Engineer: The target is the arsenite efflux transporter metallochaperone ArsD from Bacillota: MTTNISSSKQAERPRVQIYDPPMCCPTGLCGPTVDPVLLDIHEAVITLKAEGITVERYMLNSQPYAFFANPEVMKLVREKQMAALPITVVDGRIVKTGAYPTLEELRRELNISQETT

The starting design is a 65-residue minibinder: NEEEEEEEVFAREELEGAEALIRLIMEQFDSVEEVYRFIRRHFGGDPRKYRLFLRAFRRVIRRLQ

Predicted structure:
């Protein structure tokens, strides 16, 4: 009776989706020194999640299917290869490429999507 | 080229997308065999996508020769 439940849980896309380049450690804390760029985005994600905003991160080396499933992400990957990554999507819109957003940028883009609806 | 089976039709964007992902994935690995294992691991459960990515990888390899 347990096998049928998993297919009915595919419902909602997260409000924020971050497509990471292939990397060993997305937090910035796994090497001998702190990587402040990765730490900053990690902390921004934690902050948004604490506020009830759904955020997922996908690494190309772990979830390549998530990349392939998004045609707009794939368009950028075709055009720019590694220079396209990371890619940030807010409510289905690509809002930043080639670098991570700040928390302020994420908040602004989340607010824009609310007002456009 | 001996293609005895039906020529599978993939959308141009789909094939080009798979090739683009393969090029990025190849930078992660040290051997062709690791890339084949990666494709099987993540796409092997979807036969059409699996064949798509195998074709894409062959096309990428061919261009490197």
């Amino acid at each position: 009776m347990t096998t049928n439940i998993s297919s009915s849980k595919q419902a909602e896309r997260p409000r924020v989706q971050i497509y990471d380049p292939p990397m060993c450690c997305p937090t910035g804390l796994c090497g001998p020194t702190v990587d402040p760029v990765l730490l900053d985005i990690h902390e921004a994600v934690i902050t948004l999640k604490a506020e009830g905003i759904t955020v997922e991160r996908y690494m190309l080396n772990s979830q390549p299917y998530a990349f392939f499933a998004n045609p707009e992400v794939m368009k950028l990957v075709r055009e720019k290869q590694m220079a396209a990554l990371p890619i940030t999507v807010v409510d289905g819109r690509i809002v930043k490429t080639g670098a991570y957003p700040t928390l302020e940028e994420l908040r602004r883009e989340l607010n824009i999507s609310q007002e456009t609806t | 080229n001996e293609e005895e089976e039906e020529e599978e039709v993939f959308a141009r964007e789909e094939l080009e997308g798979a090739e683009a992902l393969i090029r990025l994935i190849m930078e992660q690995f040290d051997s062709v065999e690791e890339v084949y294992r990666f494709i099987r691991r993540h796409f092997g459960g979807d036969p059409r996508k699996y064949r798509l990515f195998l074709r894409a990888f062959r096309r990428v390899i061919r261009r490197l020769q």

Analyst: All structures and binding changes here are computed rather than measured, and reflect how a prediction model rates each variant's interface.

Engineer: Is a candidate with E14K and A18L, in the binder's first helix, predicted to bind less well than the starting design?

Analyst: Yes, less well, so the start remains the working design. Binder E14 originally rests against target F68, which A18 only grazes. With the charge reversed and the alanine enlarged, the binder has no reliable placement, and the two effects can't be separated.

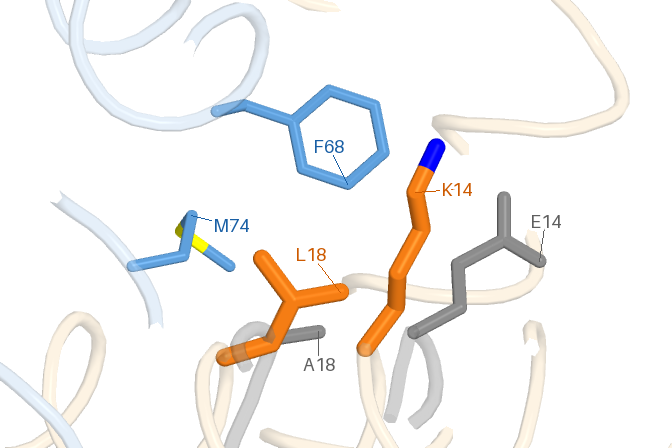
E14K and A18L beside target F68 and M74, with old side chains in gray, new ones in orange and target residues in blue. Only one of the repeated predictions is pictured each time, with dashes for its possible hydrogen bonds; only those that persist from model to model count as bonds in the text.

Engineer: Were the binder to carry G17S, in the same helix, how would it fare?

Analyst: Likely far better, and this becomes the working design. Glycine hardly reaches target F68, M74 and R78, whereas serine sits against all three and hydrogen bonds to R78. A small side chain seems to fill a gap while offering the arginine a polar partner.

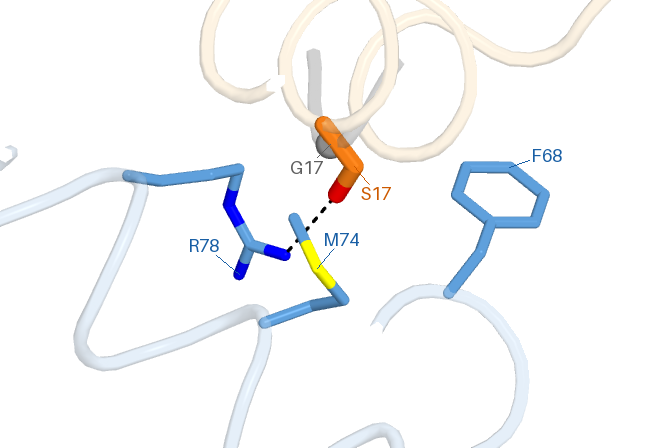
G17S with target F68, M74 and R78.

Engineer: Does K49Y, in the third helix, make the predicted binding tighter?

Analyst: No, it is about as tight, so the lysine stays. Both side chains lie against target Y65 and F68. The lysine's hydrocarbon stem may already supply much of the contact that a ring would offer.

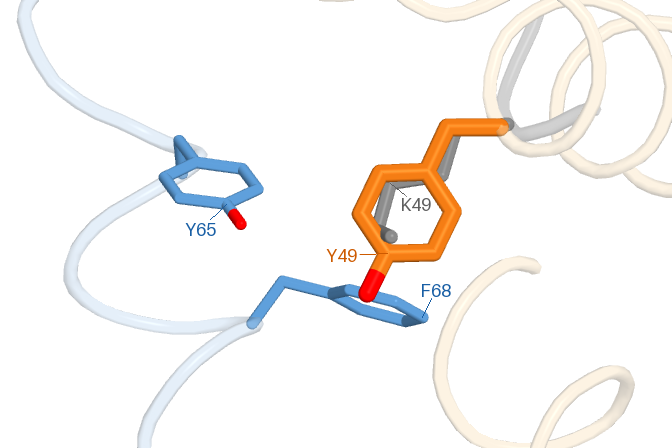
K49Y with target Y65 and F68.

Engineer: Is a candidate with I25L and Q28D in the first helix, plus H42M in the second, expected to bind less well than the working design?

Analyst: Yes, far less well, and it is dropped. The binder adopts a different pose. Its residue 25 moves from target L60 to F68. Residue 28 leaves target P22 for F68, forming a salt bridge and a backbone hydrogen bond with target R78. Binder residue 42 trades target S62 and P64 for P22, L60, Q81, M82 and L85. These attractive-looking contacts come at the cost of the original arrangement, and no single mutation can be blamed.

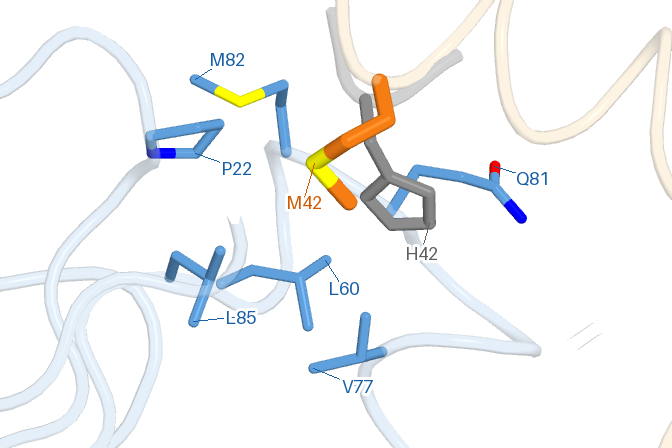
H42M, with the old binder laid onto the new pose, near target P22, L60, V77, Q81, M82 and L85.

Engineer: How would the working design fare with A18F alone?

Analyst: Likely far worse, so the alanine stays. It only brushes target F68, yet with phenylalanine there the model finds no convincing complex. Together with the earlier leucine candidate, this suggests that light contact at binder position 18 doesn't mean spare room.

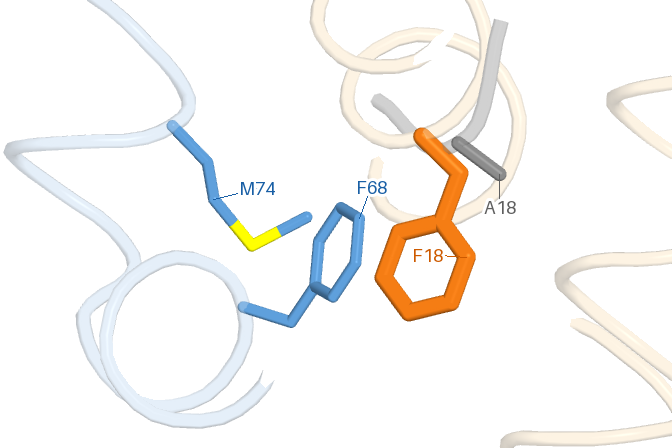
A18F near target F68 and M74.

Engineer: Do S17L and A20H, both in the first helix, give tighter modelled binding?

Analyst: No, far weaker, and neither is kept. Binder S17 contacts target F68, M74 and R78, while A20 sits against target V77 and R78. The candidate has no dependable pose. Leucine can't make serine's hydrogen bond, and both mutations add bulk where the helix probably runs close to the target.

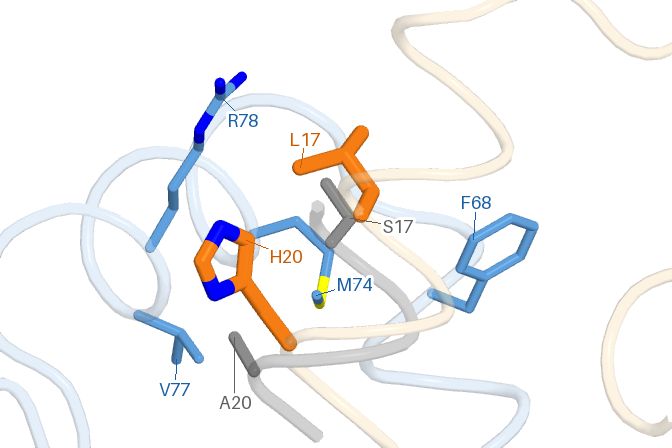
S17L and A20H with target F68, M74, V77 and R78.

Engineer: Is predicted binding weaker with I25Y and Q28Y, together with F53E in the third helix?

Analyst: Yes, far weaker, so the working design stands. Binder I25, Q28 and F53 normally meet target L60, P22 and F68, respectively, but this candidate can't be placed with confidence. The tyrosines may crowd the target's loops, or glutamate may be a poor substitute for a ring beside target F68.

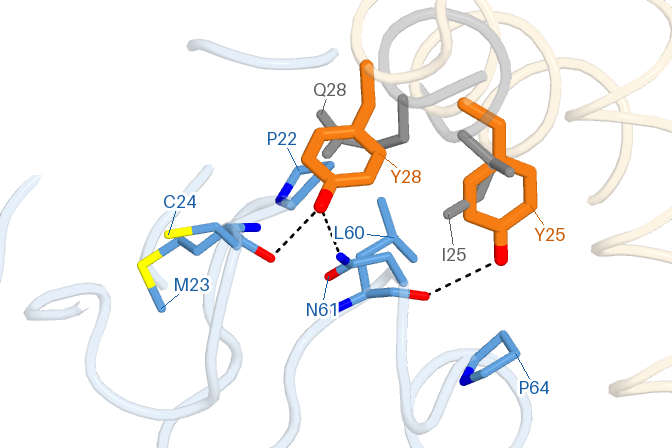
Q28Y and I25Y near target P22, M23, C24, L60, N61 and P64.

Engineer: Suppose the binder carries only A20L. How does it compare?

Analyst: Likely far worse, and it is set aside. Alanine's methyl group fits against target V77 and R78, while leucine leaves no trustworthy pose. Binder S17 is intact this time, so enlarging position 20 appears to be enough to disrupt the fit.

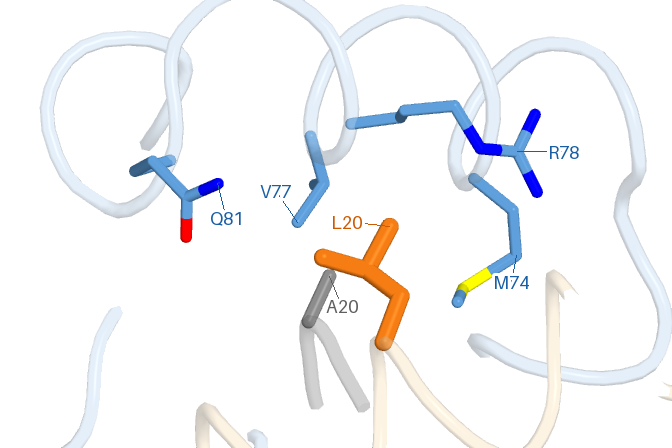
A20L near target M74, V77, R78 and Q81.

Engineer: Is F38W, in the second helix, predicted to bind more tightly than the working design?

Analyst: Yes, more tightly, and it is carried forward. Phenylalanine contacts target N61 and P64. Tryptophan keeps both, reaches target L60 and hydrogen bonds to the backbone of L60 and N61. Its larger ring has an NH donor, which plausibly suits this loop. Elsewhere, binder L21 gains contact with target F67, and binder H42 gains a hydrogen bond to the backbone of target N61.

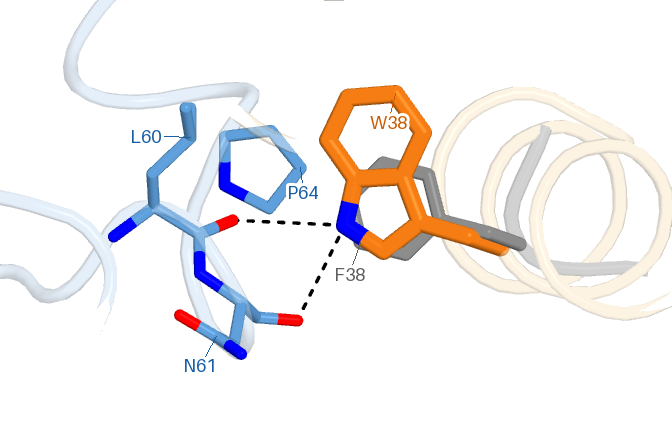
F38W with target L60, N61 and P64.

Engineer: Do E14D, L21F and I25Y, all in the first helix, weaken the computed binding?

Analyst: Yes, greatly, and all are discarded. Binder E14 now only skims target F68, but L21 nestles among target L60, F67, F68 and M74, and I25 meets target L60 and N61. No credible pose emerges for the candidate. The rings may overfill a patch suited to aliphatic side chains, although neither candidate containing I25Y isolates it.

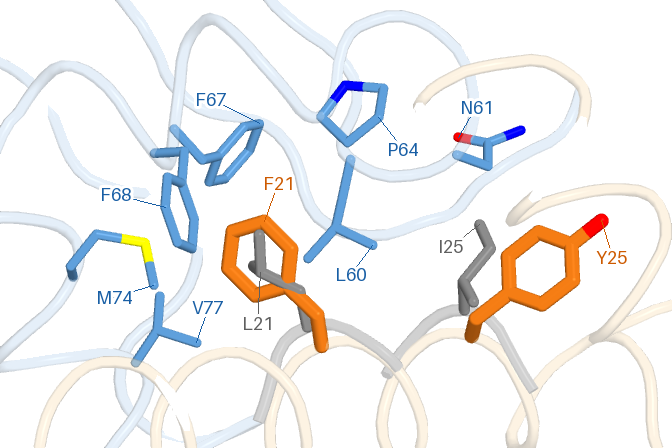
L21F and I25Y near target L60, N61, P64, F67, F68, M74 and V77.

Engineer: Were the binder to carry S17G and, in the third helix, R63K, how would it do?

Analyst: Likely worse, so neither is adopted. Glycine gives up the hydrogen bond to target R78 and most of the contact with F68 and M74. Binder position 63 has no lasting target contact with either side chain. Losing serine is the probable cause, given the earlier gain from G17S alone.

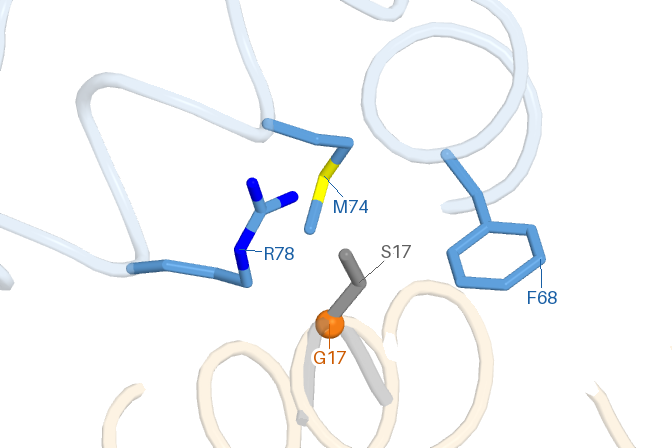
S17G with target F68, M74 and R78.

Engineer: Is tighter binding expected from W38I with the loop mutation D46M?

Analyst: No, weaker, and the working design is unchanged. Isoleucine touches only target N61, losing tryptophan's backbone hydrogen bonds and its contacts with L60 and P64. Binder I25 also loses target N61. There are gains: binder M46 reaches target Y65, where aspartate had no steady partner, binder E27 and F29 meet target M82 and N61, and binder Q28 hydrogen bonds to the backbone of target M23. Apparently these don't make up for the tryptophan.

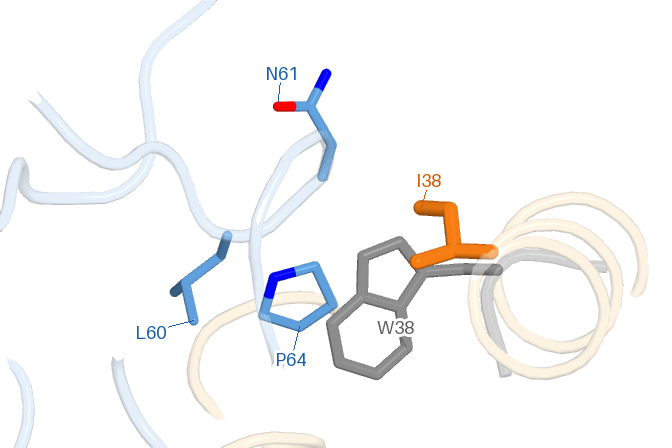
W38I with target L60, N61 and P64.

Engineer: Take R12P and E16Q in the first helix, with Y36R in the second. Is that candidate predicted to bind less well?

Analyst: No, better, and all three join the working design. The contacts don't explain it. Binder positions 12 and 36 have no consistent target contact before or after, and position 16 only grazes target R78 either way. The credit belongs to the set.

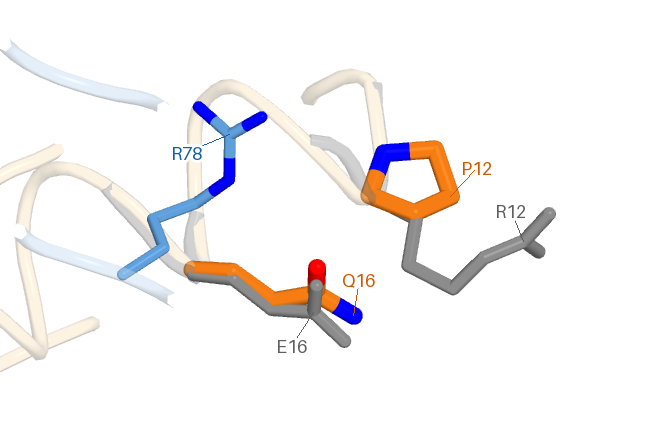
E16Q and R12P with target R78.

Engineer: How would E27P in the first helix fare in combination with K49L?

Analyst: Likely better, and both are kept. Binder position 27 loses its faint contact with target M82, while L49 lies against target Y65 and F68 as lysine did. Leucine may suit those rings, but tyrosine brought no gain there, and the proline could contribute. Meanwhile, binder Q28 loses contact with target M23 and a hydrogen bond to the backbone of P22, and binder W38 loses its bond to the backbone of target L60. The contacts leave the improvement unexplained.

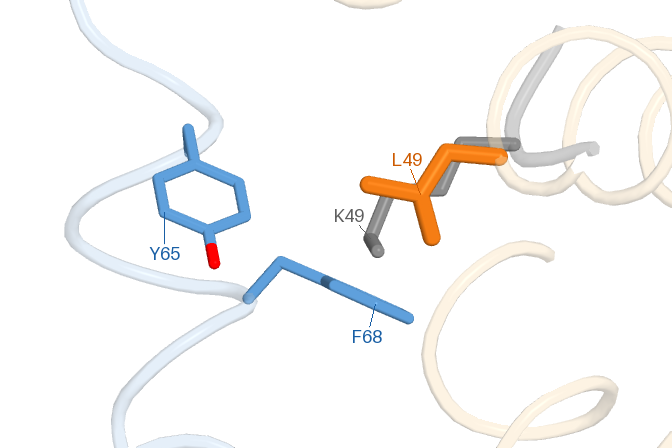
K49L with target Y65 and F68.

Engineer: Does L52K, in the third helix, tighten the predicted binding?

Analyst: No, it weakens it, so leucine stays. Binder L52 leans on target F68, whereas lysine makes no sustained contact. A charged side chain here probably turns toward water and leaves the ring less covered.

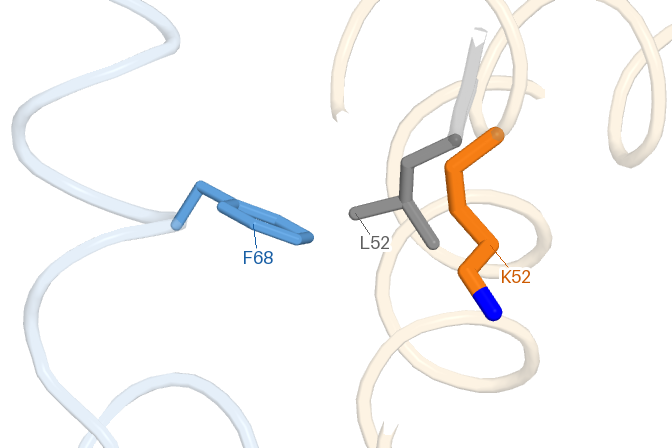
L52K with target F68.

Engineer: Is E13D, in the first helix, expected to bind less well?

Analyst: No, about as well, and the working design keeps glutamate. Binder E13 lies against target R78 and forms a salt bridge with it, while the shorter aspartate scarcely reaches it. That bridge seems to add little, perhaps because water competes for the charges.

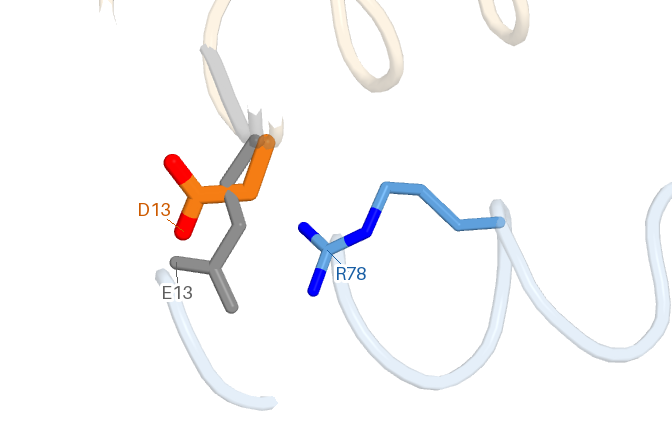
E13D with target R78.

Engineer: Were the first helix to carry L24F, how would the binder compare?

Analyst: Likely worse, so it isn't adopted. Leucine contacts target L60, Q81 and M82. Phenylalanine keeps those and adds target P22 and V77, but binder A20 loses target R78. The ring may gain its extra reach by nudging the neighboring helical turn away.

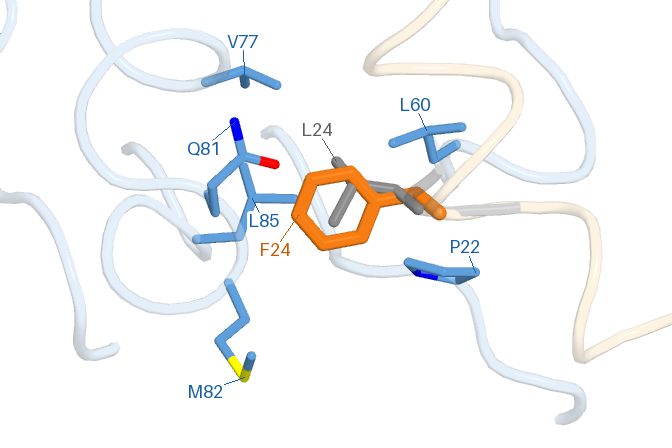
L24F near target P22, L60, V77, Q81, M82 and L85.

Engineer: Which design comes out best overall?

Analyst: The one carrying R12P, E16Q, G17S, E27P, Y36R, F38W and K49L. It has a confidently modelled interface and is predicted to bind far better than the start.

Its sequence is: NEEEEEEEVFAPEELQSAEALIRLIMPQFDSVEEVRRWIRRHFGGDPRLYRLFLRAFRRVIRRLQ

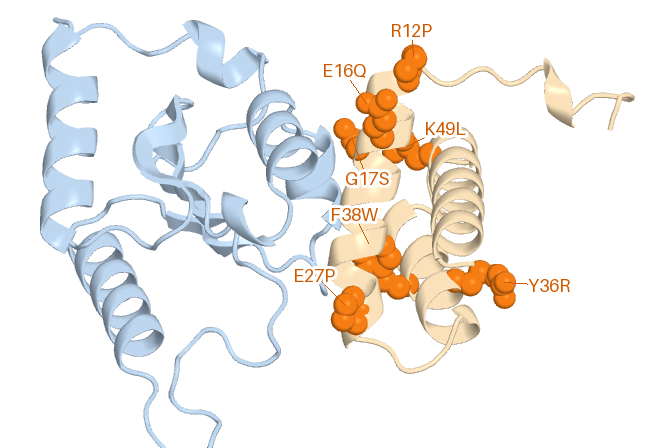
The whole final complex, with the target in pale blue, the binder in pale orange and side chains that differ from the start as orange spheres.

Engineer: What does this target want from a binder?

Analyst: The predictions favor nonpolar cover for target F68, supplied by binder L21, L49, L52 and F53, with binder F43 and L49 against target Y65. Aliphatic side chains at binder positions 21, 24 and 25 surround target L60. Facing target R78, they favor small residues: a hydrogen-bonding serine at 17 and alanine at 20. Along target L60 to P64, they favor tryptophan at binder position 38, which, like binder H42, combines packing with a hydrogen bond to the backbone of target N61.

Binder positions 13 and 49 tolerate some change. The predictions argue against bulk at 18 and 20, phenylalanine at 24 and lysine at 52. Aromatic residues at 21 and 25 also look unfavorable, though that evidence comes only from combined mutations. Extra contacts tend not to help when they displace the ones already holding the helices against the target.